# Shaping a minibinder for a sigma-70 factor

A phenylalanine near the end of the target chain presents its aromatic ring among helices bearing both oily and charged side chains. The target is an RNA polymerase sigma-70 factor from Bacteroidota, and the binder is a 64-residue protein with three helices. All structures and binding outcomes here come from a model, and none is measured.

Target: MNTHNDNDLLTRLKQSDEEAFETIFNTYYASLCLFGSQFLGDDAKAEEITQDLFVNLWSKRDSLHIDRSLRSYLFHAVKNQCLNWIQHTKVREKHAENVKERFNREWNESDYFLEVGLSEKIAASIESLPEKRREIFKLSREQGLKYQEIADQLGLSVKTVETHMGLALKQLREQLRDYKDYFIGLVIFRNI

Starting binder: MEDMSEEERFLYEMLKILIKALKNPGFSPKMRKFLEKALKEVEQLIQIFLPKDRREEIMKFARQ

Each variant carries replacements in the template, the best binder so far.

## Glu13 to Val

Problem: What follows from changing Glu13 to Val in the first helix?

Solution: Predicted binding is improved. Glutamate lies against target Arg190, whereas valine has no lasting partner. The binder shifts, its Phe34 meeting target Leu186 and its Glu41 hydrogen-bonding to target Tyr182, so the benefit may be indirect. This variant becomes the template.

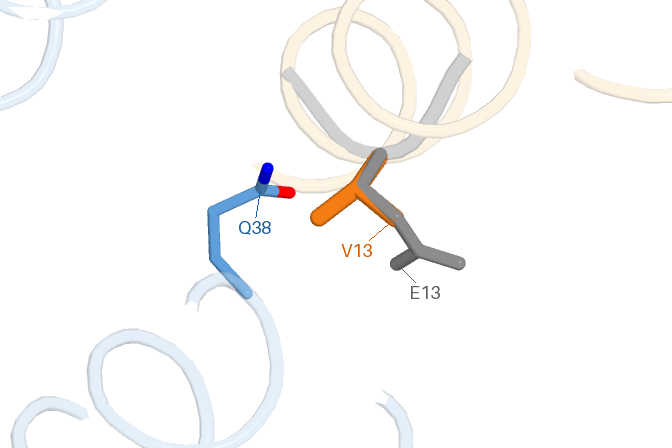
Glu13 to Val near target Gln38, with the old side chain gray, the new one orange and target residues blue. In every panel, a dashed line is a polar contact in that particular model; the text counts only contacts that most of the models share.

## Lys16 to Arg and Ile48 to Val

Problem: How does the binder fare with Lys16 to Arg in the first helix and Ile48 to Val in the second?

Solution: The pair is predicted to improve binding. Position 16 has no stable contact before or after. The smaller Val48 gives up target Ile122 and Ile126 but keeps Phe137 and Leu172, while binder Phe49 and Leu50 gain backbone hydrogen bonds to target Arg141. Valine may let the backbone settle closer, though neither replacement is tested alone. Both are carried forward.

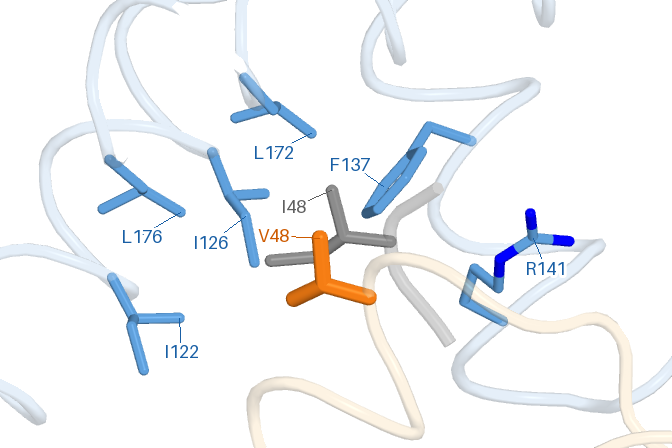
Ile48 to Val among target Ile122, Ile126, Phe137, Arg141 and Leu172.

## Glu6 to Arg

Problem: Does Glu6 to Arg, a charge reversal early in the first helix, matter?

Solution: Predicted binding is essentially unchanged. Glutamate only grazes target Lys180 and arginine finds no regular partner, so little seems to be at stake. The template keeps Glu6.

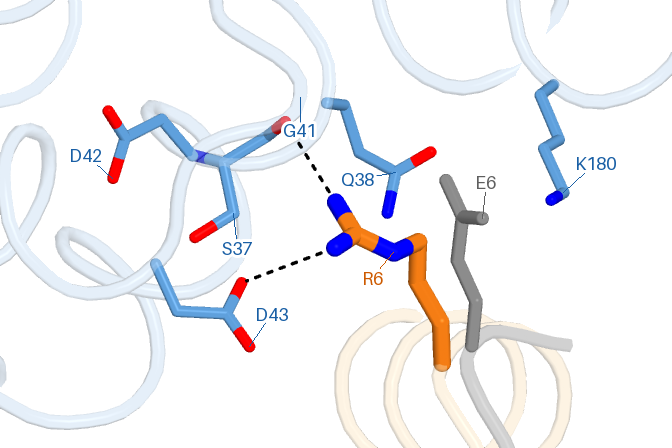
Glu6 to Arg with target Asp42, Asp43 and Lys180.

## Arg55 to Ala

Problem: What happens on shortening Arg55 to Ala in the third helix?

Solution: Predicted binding is greatly reduced. Arginine just brushes target Arg141; alanine loses that touch, and the binder moves. Such a faint contact does not explain so large a loss. Arg55 stays.

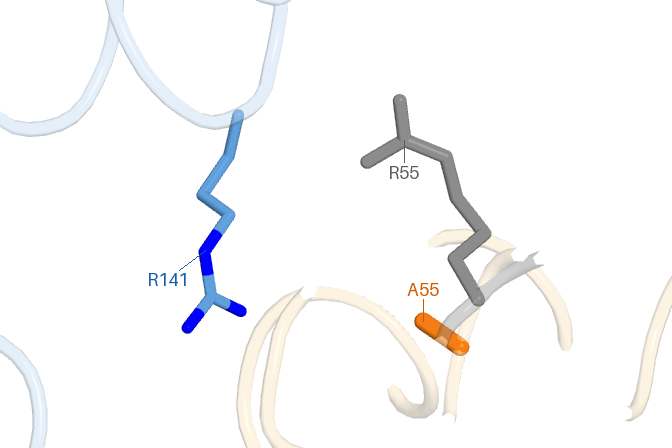
Arg55 to Ala beside target Arg141.

## Val42 to Gln

Problem: What does Val42 to Gln do in the second helix?

Solution: By the model, this variant is far less likely to bind. Valine rests on target Phe183, but glutamine does not. In the shifted complex, binder Leu45 also leaves that ring, and binder Leu11 leaves target Tyr179. A polar amide probably suits this oily surface poorly, and Val42 remains.

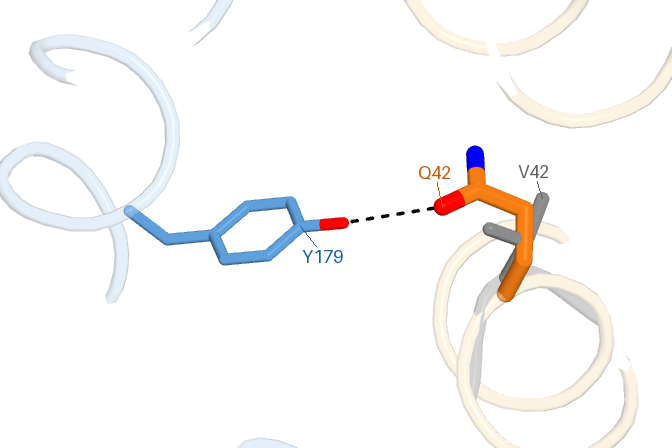
Val42 to Gln near target Tyr179.

## Lys20 to Thr and Leu45 to Lys

Problem: What comes of pairing Lys20 to Thr in the first helix with Leu45 to Lys in the second?

Solution: Together they are predicted to impair binding severely, and the model cannot place the binder reliably. In the template, Lys20 hardly reaches target Asn26, while Leu45 nestles among target Ile122, Tyr179 and Phe183. Burying a charge there is a plausible cause, but the two effects cannot be separated. Neither is kept.

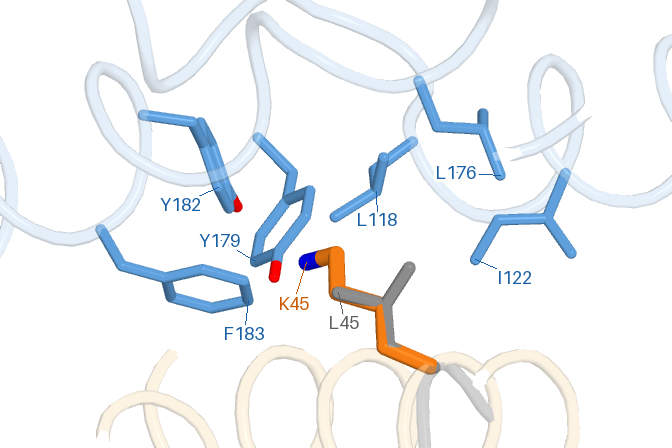
Leu45 to Lys, overlaid on the template's pose, with target Ile122, Tyr179 and Phe183.

## Phe10 to Val

Problem: How does the first helix respond to Phe10 to Val?

Solution: Predicted binding is reduced. The ring spans target Leu34, Tyr179, Lys180, Phe183 and Ile184, whereas valine merely skims Lys180 and Phe183 as the binder repositions. Valine is hydrophobic too, but apparently lacks the reach. Phe10 is retained.

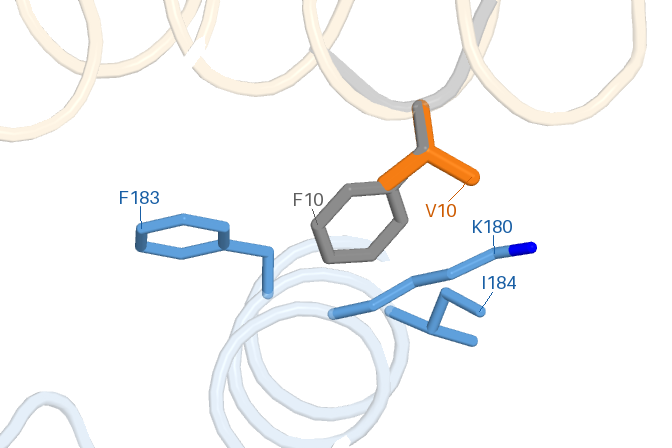
Phe10 to Val with target Lys180, Phe183 and Ile184.

## Leu11 to Ile

Problem: Does Leu11 to Ile, an exchange of isomers in the first helix, make a difference?

Solution: Predicted binding is sharply reduced. Leucine leans on target Tyr179, and isoleucine loses that hold. The binder moves and its Leu45 leaves target Phe183, although its Asp53 gains a salt bridge to target Lys146. Branching nearer the backbone may be a poor fit here. Leu11 stays.

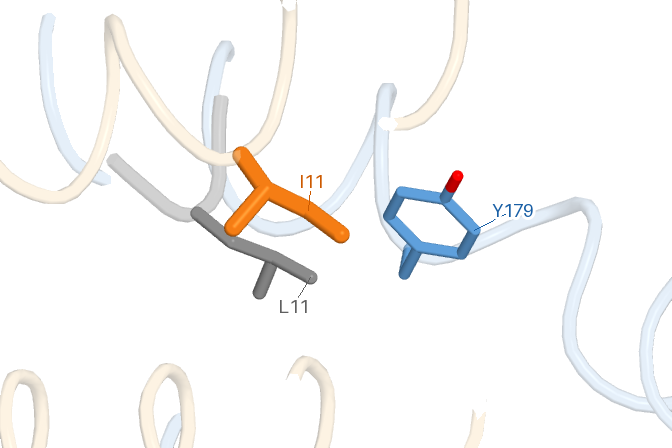
Leu11 to Ile beside target Tyr179.

## Phe27 to Ile

Problem: What about Phe27 to Ile, in the loop after the first helix?

Solution: The variant is about as likely to bind, by the model. Phenylalanine touches target Ile192 and isoleucine has no consistent contact, which suggests that this interaction is dispensable. The template stands.

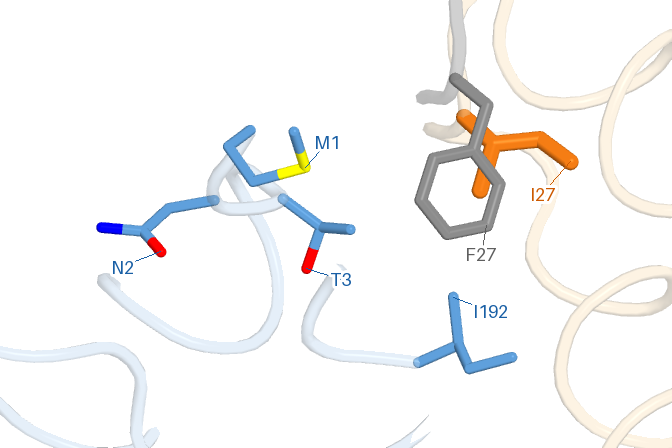
Phe27 to Ile with target Met1, Asn2, Thr3 and Ile192.

## Leu45 to Tyr

Problem: What is the effect of Leu45 to Tyr in the second helix?

Solution: It is predicted to impair binding greatly. Tyrosine keeps target Phe183 but trades Ile122 and Tyr179 for Leu118 and Leu176. Binder Gln47 and Phe49 lose their backbone hydrogen bonds to target Arg141, perhaps because the bulky ring displaces the helix. The variant is set aside.

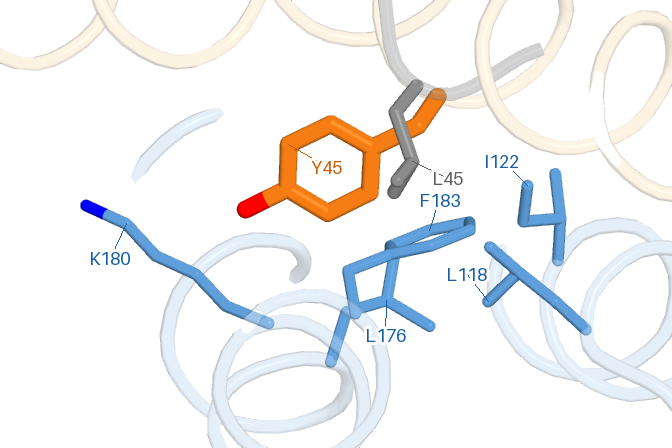
Leu45 to Tyr among target Leu118, Ile122, Leu176 and Phe183.

## Leu45 to Phe

Problem: And Leu45 to Phe, the same ring without its hydroxyl?

Solution: Predicted binding is again much reduced. The binder shifts, and phenylalanine contacts target Leu118, Ile122, Leu176 and Tyr179 but misses Phe183. Since both rings fare badly, size or shape seems to matter here as well as hydrophobicity. Leu45 remains.

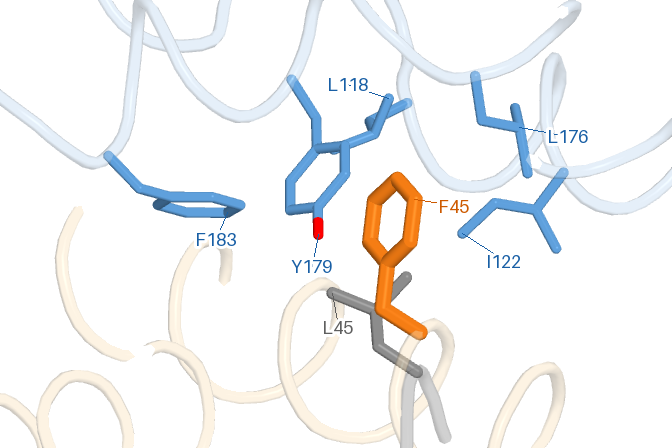
Leu45 to Phe among target Leu118, Ile122, Leu176, Tyr179 and Phe183.

## Met14 to Lys

Problem: Where does Met14 to Lys, in the first helix, lead?

Solution: The model makes this variant less likely to bind. Methionine lies against target Leu34, Phe183 and Val187; lysine instead hydrogen-bonds to the backbone of target Ser110 and Phe113. Binder Phe10 slides off target Tyr179, Phe183 and Ile184. The charge probably favors polar partners at the expense of hydrophobic packing. Met14 is kept.

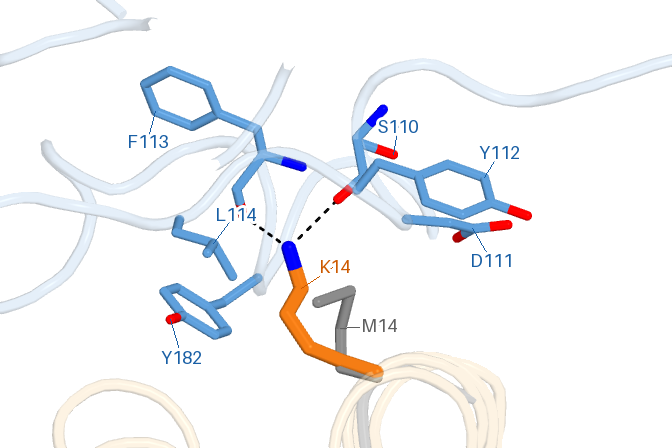
Met14 to Lys with target Ser110, Asp111, Phe113 and Tyr182.

## Leu18 to Phe

Problem: What does Leu18 to Phe do in the first helix?

Solution: Predicted binding is improved. Leucine scarcely reaches target Leu186 and Ile192, while phenylalanine settles against Phe183, Val187 and Ile192. Binder Leu45 and Phe49 also gain target Leu118 and Leu176, respectively. The ring appears to fill spare hydrophobic space, and this variant becomes the template.

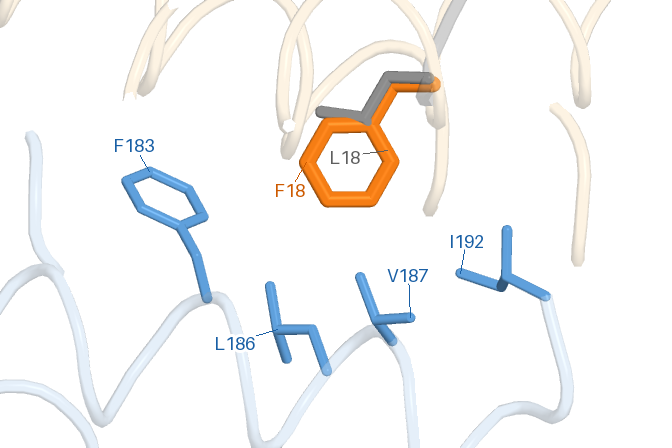
Leu18 to Phe among target Phe183, Leu186, Val187 and Ile192.

## Val13 to Glu

Problem: How does Val13 to Glu, restoring the starting residue, play out in this template?

Solution: It is predicted to impair binding. Neither residue holds a steady contact, so the interface offers no explanation, though the result agrees with the earlier comparison. Val13 stays.

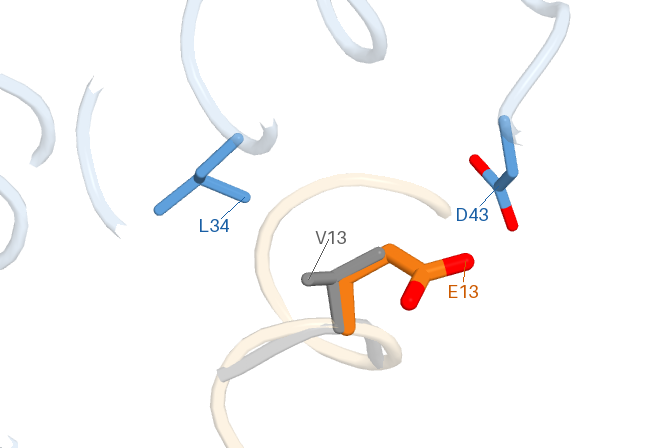
Val13 to Glu with target Leu34 and Asp43.

## Ala38 to Tyr

Problem: What follows from enlarging Ala38 to Tyr in the second helix?

Solution: Predicted binding is reduced. Alanine lightly touches target Phe183 and Leu186; tyrosine meets Leu186 and Ile192 and hydrogen-bonds to Arg190. However, binder Phe18 loses target Val187, and binder Phe34 loses target Leu186 and Arg190. Tyrosine seems to crowd out its neighbors, and the template keeps Ala38.

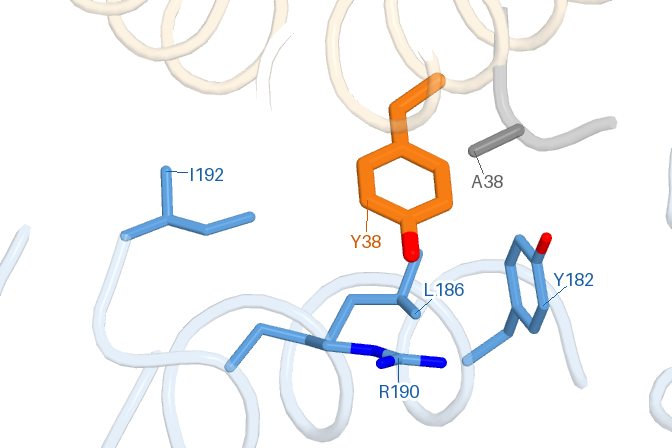
Ala38 to Tyr with target Tyr182, Leu186, Arg190 and Ile192.

## Val13 to Thr

Problem: Does Val13 to Thr, swapping a methyl for a hydroxyl, change anything?

Solution: By the model, the variant is less likely to bind. Unlike valine, threonine contacts target Leu34, but binder Glu6 loses its salt bridge to target Lys180. With glutamate also trailing valine, this position may prefer a nonpolar side chain. Val13 is retained.

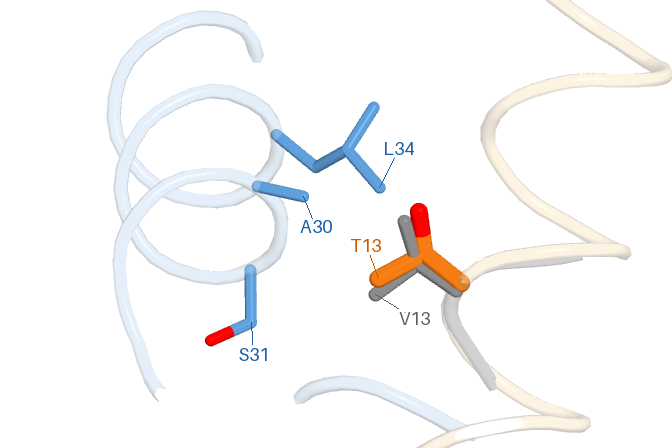
Val13 to Thr with target Ala30, Ser31 and Leu34.

## The final design

The best design combines Glu13 to Val, Lys16 to Arg, Leu18 to Phe and Ile48 to Val. Its predicted binding is greatly improved over the start, and its interface is modelled with confidence.

Final binder: MEDMSEEERFLYVMLRIFIKALKNPGFSPKMRKFLEKALKEVEQLIQVFLPKDRREEIMKFARQ

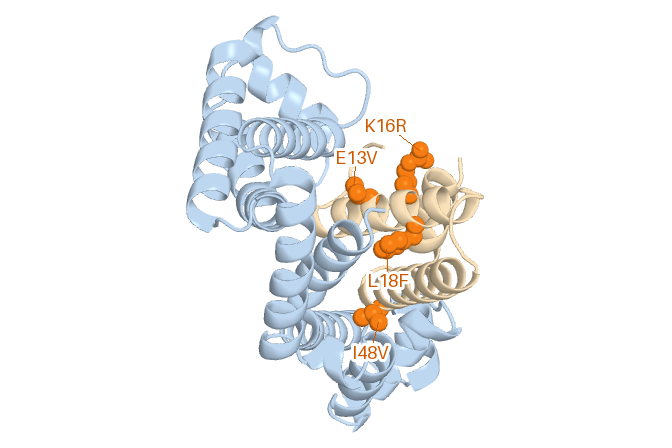
The final complex, with the target pale blue, the binder pale orange and side chains that differ from the start as orange spheres.

## What this target wants

The predictions favor a closely fitted hydrophobic face around target Tyr179 and Phe183. On the binder, that means aromatic rings at positions 10 and 18, leucines at 11 and 45, methionine at 14 and valine at 42. Binder Val48 covers target Phe137 and Leu172, while the binder backbone from 47 to 50 hydrogen-bonds to target Arg141. Binder Glu7 and Glu41 supply polar links to target Arg173 and Tyr182, though neither is varied.

The model also favors keeping binder Val13 and Arg55, despite their scant contacts. It disfavors polar or charged replacements in the hydrophobic face, rings at 45, tyrosine at 38, and the beta-branched residues tried at 10 and 11.